Binder design against a CopY family transcriptional regulator

The target is a CopY family transcriptional regulator, or possibly one domain of it, with the sequence: MPTSATEATPAQTPPRHGYMTDKDRYLDRLKRIEGQVRGVHRMVADEQYCIDILTQVSALTRALQAVALGLLDDHLKHCVLEAAHAGGDDADAKIKEATDAINRLVRS

The starting minibinder is: SSSPELSEEQIRTIGRIFDKLSDLKERLVEKARDPEKAELARQIIEMLDNVADQLFAMAMSSISSPEDRARILRKYRAFKRIRLRR

Co-folded model of the target and the binder:
Amino acid sequence: MPTSATEATPAQTPPRHGYMTDKDRYLDRLKRIEGQVRGVHRMVADEQYCIDILTQVSALTRALQAVALGLLDDHLKHCVLEAAHAGGDDADAKIKEATDAINRLVRS
Amino acid sequence: SSSPELSEEQIRTIGRIFDKLSDLKERLVEKARDPEKAELARQIIEMLDNVADQLFAMAMSSISSPEDRARILRKYRAFKRIRLRR
């Protein structure tokens, strides 16, 4: 059980075709973020120095922001080019949705 | 080098997209005056610059009318002139 089966699970999963999709990049980032959250949880449980905990929370916040910015970048590229080809009121609605998402991200 | 010609409606839509991108970029430049938001605003402006460049390239490959190209070029240049303060 604790031998190679658990530790070999990532190695036993067939590698993808030598490239990584956007989804896989986001999932890898999110997996690292999960580990960071567990780390902060443990630091609080261990009553570690609050400044050290705040440093880790800041790193976590930046990591989540990077994911949000990547999602926004991918969506904005597709949204703008689709809207340009579609034209008309549907295009206006798509662009408004994208710009509203940007405003929301910056406001918070 | 011929790409499918964009319709007049599509060309007008591209113009409106540049106008909206410019409005957003102006708001982001103002947001960048806040030190807590400056780096985030700067990163989003970089995304908008990249998107505007791609939209402009697509438009120039798909518009043959010199007048229509000039209209889109003016809007693209207006967008690019919006800059972060030091």

Every structure and binding effect described here is computed, and none has been measured.

Mutant 1. The changes to the starting binder are Ile14→Ser and Met47→Ile. Ile14, in its first helix, rests on the target's Ala84, while Met47, in its second, lies against the target's Leu69, Leu72 and Asp73. Bearing these substitutions, the binder is predicted to bind more strongly, and it becomes the reference. Ser14 only grazes Ala84. Ile47 keeps Leu69 and Asp73, and the binder's Ile44 picks up Leu72. A branched, less flexible side chain may suit this leucine patch better than methionine, though neither change is tested alone.

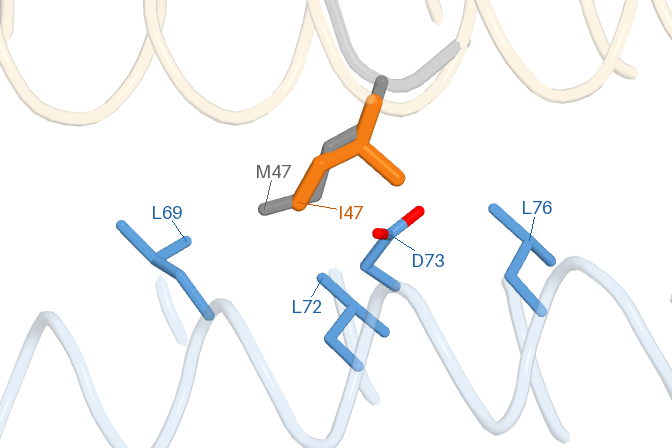
Met47→Ile, with the old side chain in gray, the new one in orange and the target's Leu69, Leu72, Asp73 and Leu76 in blue. Each close-up shows one of several predicted models, with close polar atoms joined by dashes; only those that persist from model to model count as bonds in the text.

Mutant 2. Gln43→Asn and Ile44→Leu alter neighbors in the second helix. Gln43 touches the target's Leu69, and Ile44 its Leu72 and Ile102. Introduced into this binder, the pair is predicted to be neutral for binding, so the reference stands. Asn43 still reaches Leu69, and Leu44 shifts onto it as the binder's Leu40 lets go. The binder's Leu28 meanwhile meets the target's Val106. One set of nonpolar contacts seems to be traded for a comparable one.

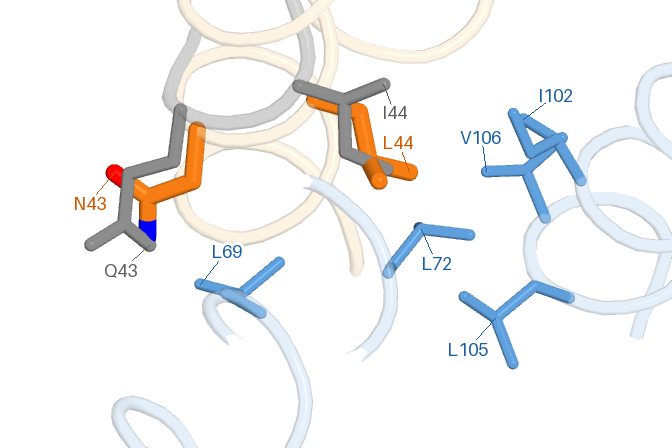
Ile44→Leu and Gln43→Asn, with the target's Leu69, Leu72, Ile102, Leu105 and Val106.

Mutant 3. Leu24→Glu replaces a first-helix residue that leans on the target's Thr99 and Ile102. After this change, the computed affinity is higher, and Glu24 is carried into the new reference. It stays against Thr99, while the binder's Leu28 takes over Ile102. Glutamate can offer its methylene groups to a threonine and leave its charge in water, which may suit a partly polar site. The contacts do not fully explain the gain.

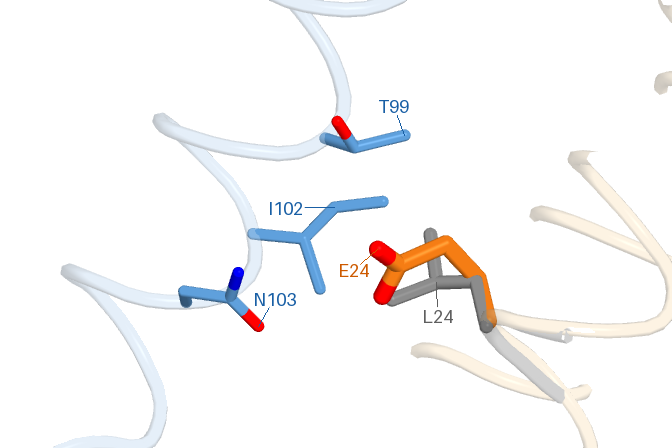
Leu24→Glu, with the target's Thr99, Ile102 and Asn103.

Mutant 4. The changes are Lys20→Met, Asn50→Ser and Val51→Ala. Lys20, in the first helix, touches the target's Ile95. In the second, Asn50 has no lasting partner and Val51 meets the target's Leu76, Lys77 and Val80. This is likely a better binder than the reference, by prediction, and it takes over with all three changes. Met20 stretches along the target's Asp92, Ile95 and Lys96, Ser50 brushes Lys77, and Ala51 keeps Leu76 and Val80. The binder's Ile47 adds the target's Leu72 and Leu76, although its Leu55 loosens from Val80. The smaller alanine may let the second helix settle closer, but the credit cannot be divided.

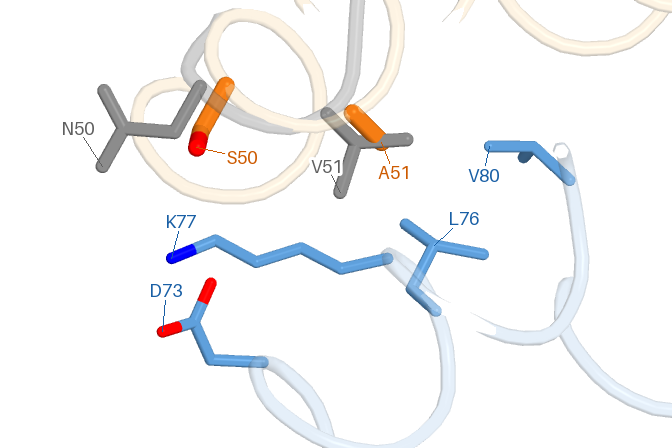
Val51→Ala and Asn50→Ser, with the target's Asp73, Leu76, Lys77 and Val80.

Mutant 5. Ile17→Leu, Glu24→Pro and Leu48→Asp come together. In the first helix, Ile17 sits among the target's Val80, Ala83, Ala84 and Ile95, and Glu24 now lies on its Thr99 and Ile102. Leu48, in the second, skims the target's Leu76 and Ile102. If these changes are applied, binding is expected to fall sharply, and the reference is kept. No reliable bound arrangement emerges, so there are no new contacts to read. Proline in mid-helix removes a backbone hydrogen bond and is a natural suspect, but aspartate also favors helices poorly, and leucine reshapes a well-surrounded side chain.

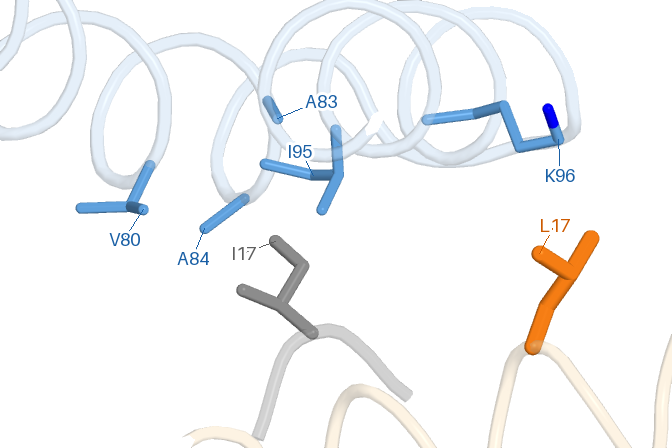
Ile17→Leu, with the mutant laid onto the reference's pose beside the target's Val80, Ala83, Ala84, Ile95 and Lys96.

Mutant 6. The changes are Glu9→Met, Thr13→Lys and Ile47→Val. Early in the first helix, Glu9 and Thr13 hydrogen-bond to the backbone of the target's loop residue Gly88, and Thr13 also touches Gly87. Ile47 covers the target's Leu69, Leu72, Asp73 and Leu76. So substituted, the binder is predicted to bind far less strongly and is dropped. Met9 finds no stable partner, while Lys13 keeps the Gly88 bond and adds a salt bridge to the target's Asp89. Val47 loses Leu69 and Leu76, and the binder's Ile17 loses Val80 and Ala84. The salt bridge apparently cannot make up for thinner nonpolar packing and a lost hydrogen bond.

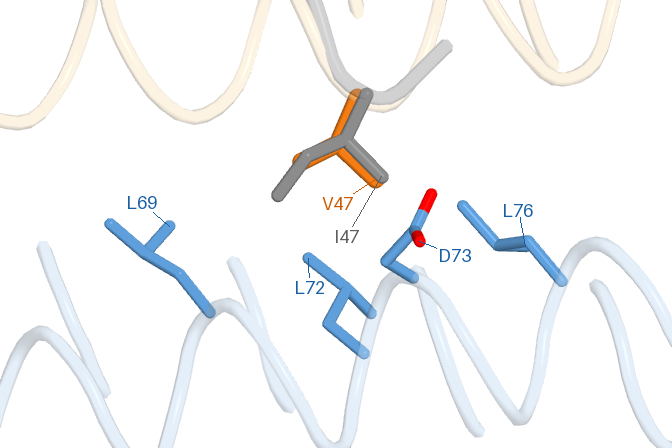
Ile47→Val, with the target's Leu69, Leu72, Asp73 and Leu76.

Mutant 7. Ile17→Leu is paired with Ile44→Arg. Ile17 occupies the target's patch of Val80, Ala83, Ala84 and Ile95, and Ile44 that of Leu69, Leu72 and Ile102. The pair is a major predicted setback for binding and is not kept. The complex cannot be modelled with confidence. Arginine probably pays heavily for placing a charge among aliphatic side chains, although Leu17, shared with mutant 5, may contribute.

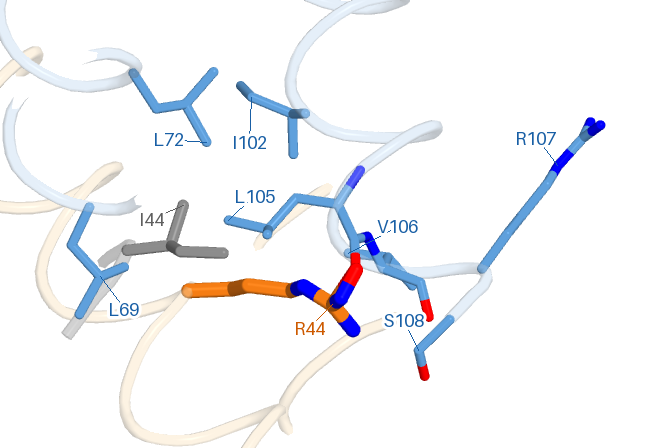
Ile44→Arg, with the target's Leu69, Leu72, Ile102, Leu105, Val106, Arg107 and Ser108.

Mutant 8. Met20→Arg alters the residue running along the target's Asp92, Ile95 and Lys96. After this change, the predicted affinity is about the same, and the reference keeps methionine. Arg20 forms a salt bridge with Asp92 and still touches Ile95, but leaves Lys96. A charge pair seems to balance the lost packing, suggesting that the site accepts long side chains of either kind.

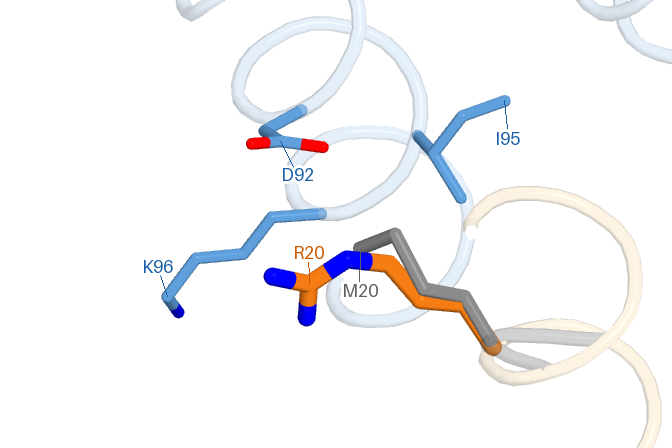
Met20→Arg, with the target's Asp92, Ile95 and Lys96.

Mutant 9. Ile44→Leu is now made alone, where isoleucine contacts the target's Leu69, Leu72 and Ile102. The modelled binder is likely on par with the reference, which stays. Leu44 holds Leu69 and Ile102 but not Leu72. Elsewhere, the binder's Glu24 hydrogen-bonds to the target's Asn103, and its Lys37 settles against Val106. As in mutant 2, an aliphatic residue of equal size appears to serve equally well.

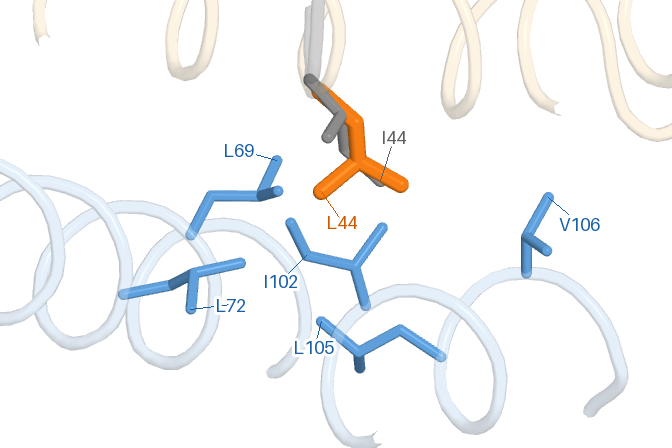
Ile44→Leu, with the target's Leu69, Leu72, Ile102, Leu105 and Val106.

Mutant 10. Ile17→Lys and Ala51→Gln affect opposite helices. Both original residues touch the target's Val80, with Ile17 also on Ala83, Ala84 and Ile95, and Ala51 on Leu76. With these applied, computed binding goes down steeply, and the reference remains. Lys17 hydrogen-bonds to the Val80 backbone but gives up both alanines. Gln51 hydrogen-bonds to the target's Asp73 and moves off Val80. The binder's Thr13 also loses the target's Gly87 and Gly88. Long polar side chains probably fit this nonpolar stretch badly, whatever hydrogen bonds they find.

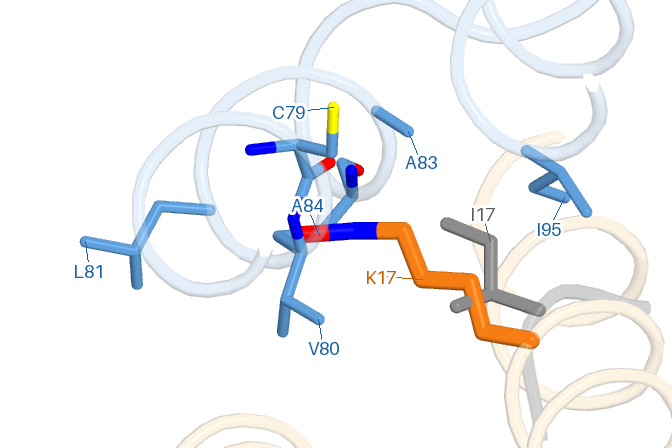
Ile17→Lys, with the target's Cys79, Val80, Leu81, Ala83, Ala84 and Ile95.

Mutant 11. Gln10→Leu and Leu28→Gln lie toward opposite ends of the first helix. Gln10 rests on the target's His85 and hydrogen-bonds to its backbone, and Leu28 contacts the target's Ile102. Bearing both, the binder is expected to bind much less strongly and is set aside. Leu10 moves to the target's Ala84, and Gln28 only skirts Ile102 and Val106. The binder's Lys31 gains a hydrogen bond to the target's Asn103, but its Thr13 and Lys37 lose theirs to Gly88 and Val106. Each change plausibly removes the chemistry its site needs, polar at 10 and nonpolar at 28.

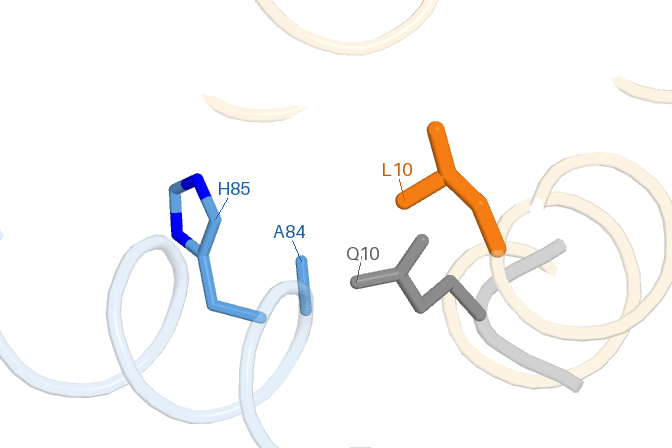
Gln10→Leu, with the target's Ala84 and His85.

Mutant 12. Arg27→Lys and Arg33→Lys fall late in the first helix. Arg27 just reaches the target's Asn103, and Arg33 has no consistent contact. Together they are neutral for predicted binding, and the reference is unchanged. Lys27 is just as marginal and Lys33 just as detached, as one might expect when charge is conserved at the periphery.

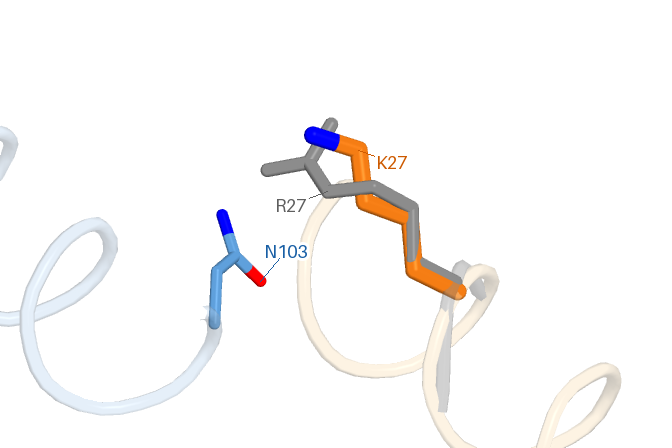
Arg27→Lys, with the target's Asn103.

Mutant 13. The changes are Leu21→Phe, Leu40→Val and Ala51→Ile. Leu21, in the first helix, grazes the target's Val80. In the second, Leu40 spans the target's Gln65, Leu69 and Val106, and Ala51 faces its Leu76 and Val80. After these changes, the modelled affinity is far lower, and none is kept. Phe21 and Ile51 both press on Val80, while Val40 retains only Gln65. The binder's Met20 loses the target's Asp92 and Lys96, and its Glu24 loses Thr99. Bulk around Val80 may displace the first helix, and valine may be too short at 40.

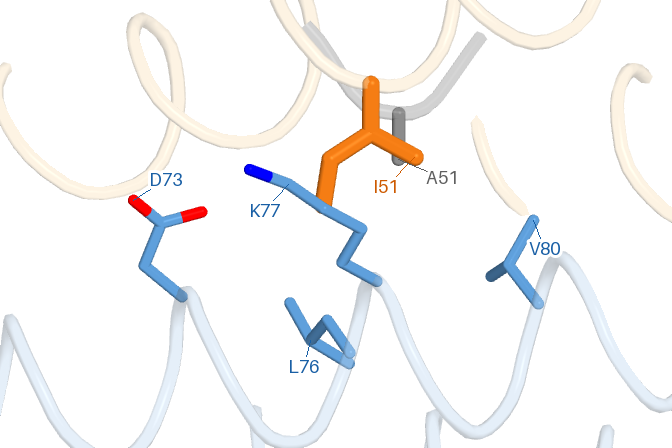
Ala51→Ile, with the target's Asp73, Leu76, Lys77 and Val80.

Mutant 14. Ile44→Phe puts a ring where isoleucine meets the target's Leu69, Leu72 and Ile102. The prediction is a poorer binder than the reference, so isoleucine stays. Phe44 keeps those partners and extends to Leu105 and Val106. However, the binder's Glu24, Leu40 and Ile47 lose the target's Ile102, Gln65 and Leu72, respectively. Since leucine is tolerated here, the ring is probably too large and gains contacts at its neighbors' expense.

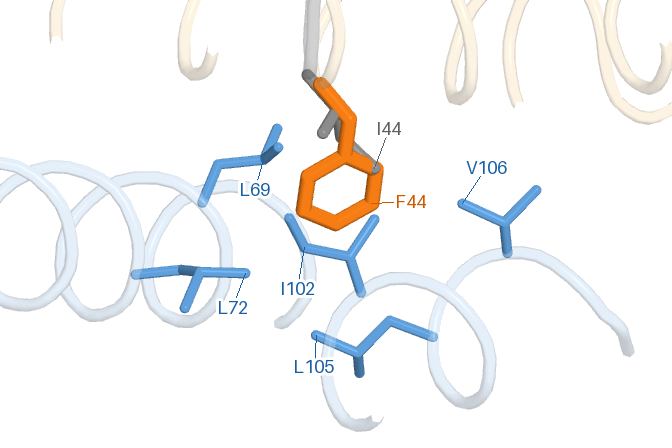
Ile44→Phe, with the target's Leu69, Leu72, Ile102, Leu105 and Val106.

Mutant 15. Arg27→Lys is made alone, at the fringe of the target's Asn103. If it is applied, binding is predicted to stay flat, and the reference holds. Lys27 keeps the same faint contact, which suggests that either basic residue will do.

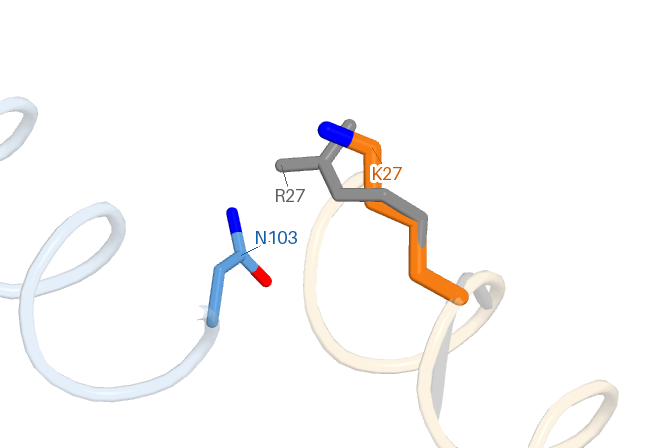
Arg27→Lys on its own, with the target's Asn103.

Mutant 16. Leu48→Glu replaces a residue in light contact with the target's Leu76 and Ile102. Bearing it, the binder has essentially unchanged predicted binding strength and does not displace the reference. Glu48 skims the same residues, so the position seems peripheral enough to tolerate an acid. Negative charge here is thus unlikely to explain mutant 5 by itself.

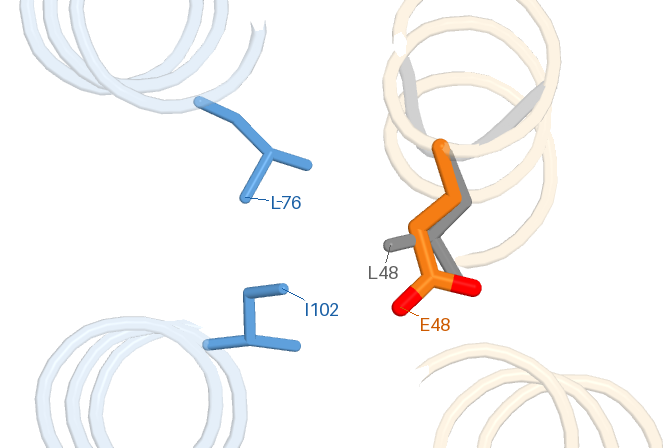
Leu48→Glu, with the target's Leu76 and Ile102.

Mutant 17. Ala51→Gly, Gln54→Glu and Leu55→Lys cluster in the second helix. Ala51 touches the target's Leu76 and Val80, Gln54 lies along its Lys77, and Leu55 brushes its Val80, Leu81 and Ala84. The set is a severe setback for computed binding and is discarded. Glu54 forms a salt bridge with Lys77 and Lys55 leans on Val80, but Gly51 loses Leu76 and hardly reaches Val80. Glycine may cost both packing and helix stability, and lysine brings charge to a nonpolar surface.

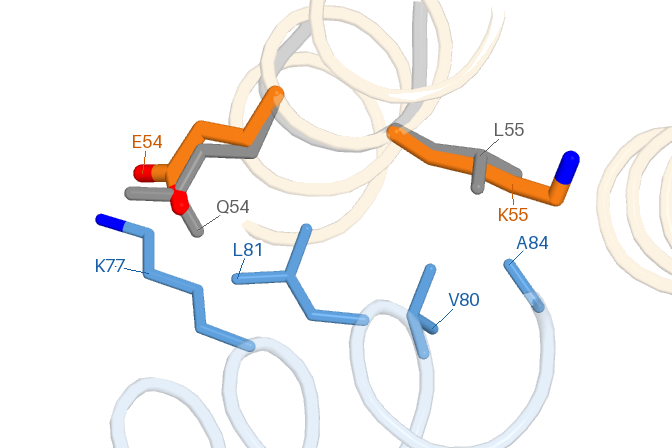
Leu55→Lys and Gln54→Glu, with the target's Lys77, Val80, Leu81 and Ala84.

Mutant 18. The changes are Gln43→Tyr and Leu48→Arg. Gln43 rests on the target's Leu69, and Leu48 lies at the edge of its Leu76 and Ile102. After both, the predicted affinity is much lower, and the reference stands. Tyr43 stays on Leu69, and Arg48 reaches over to hydrogen-bond with the target's Asn103. The binder's Met20 loses the target's Asp92 and Lys96, and its Glu24 loses Ile102. Because Asn43 and Glu48 are tolerated, added bulk or the positive charge may be disturbing the first helix, but the changes are not separated.

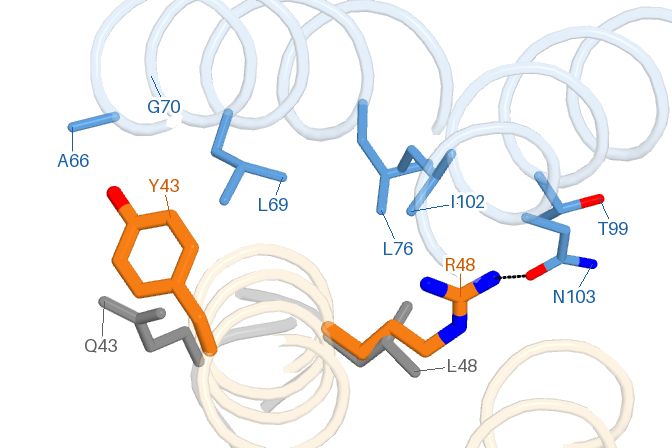
Leu48→Arg and Gln43→Tyr, with the target's Ala66, Leu69, Gly70, Leu76, Thr99, Ile102 and Asn103.

The best design is mutant 4, which carries Ile14→Ser, Lys20→Met, Leu24→Glu, Met47→Ile, Asn50→Ser and Val51→Ala. It is predicted to bind far better than the starting binder, with a confidently modelled interface. Its sequence is: SSSPELSEEQIRTSGRIFDMLSDEKERLVEKARDPEKAELARQIIEILDSAADQLFAMAMSSISSPEDRARILRKYRAFKRIRLRR

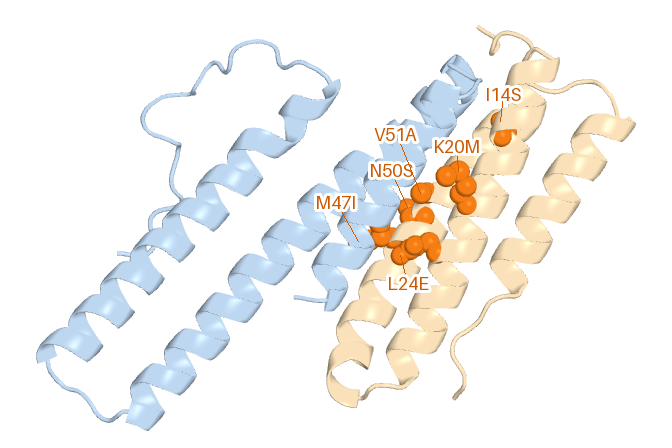
The final complex, with the target in pale blue, the binder in pale orange and the side chains that differ from the start as orange spheres.

The predictions favor two binder helices that cover the target's nonpolar face with closely sized aliphatic side chains. The binder's Ile17 fits the target's Val80, Ala83, Ala84 and Ile95. Its Leu28, Leu40, Ile47 and either isoleucine or leucine at 44 cover the surface formed by the target's Leu69, Leu72, Leu76, Ile102 and Val106. Alanine is favored at binder position 51, facing the target's Leu76 and Val80. Much of this rests on combined changes, and the cleanest evidence on size is at 44.

Around that core, the models favor glutamate over leucine at binder position 24 and accept methionine or arginine at 20. Polar residues secure both ends: the binder's Glu9, Gln10, Thr13 and Arg16 hydrogen-bond to the target's backbone at His85 or Gly88, Arg16 also pairs with Asp92, and the binder's Lys37 holds the backbone of Val106, Arg107 and Ser108. Binder positions 27 and 33 accept lysine, and 48 accepts glutamate.

The predictions argue against a ring at 44 and, less directly, against charge at 17 or 44, shorter side chains at 40 or 47, bulk near the target's Val80, and proline or glycine within the helices. A new salt bridge or hydrogen bond does not rescue predicted binding in mutants that also give up core packing.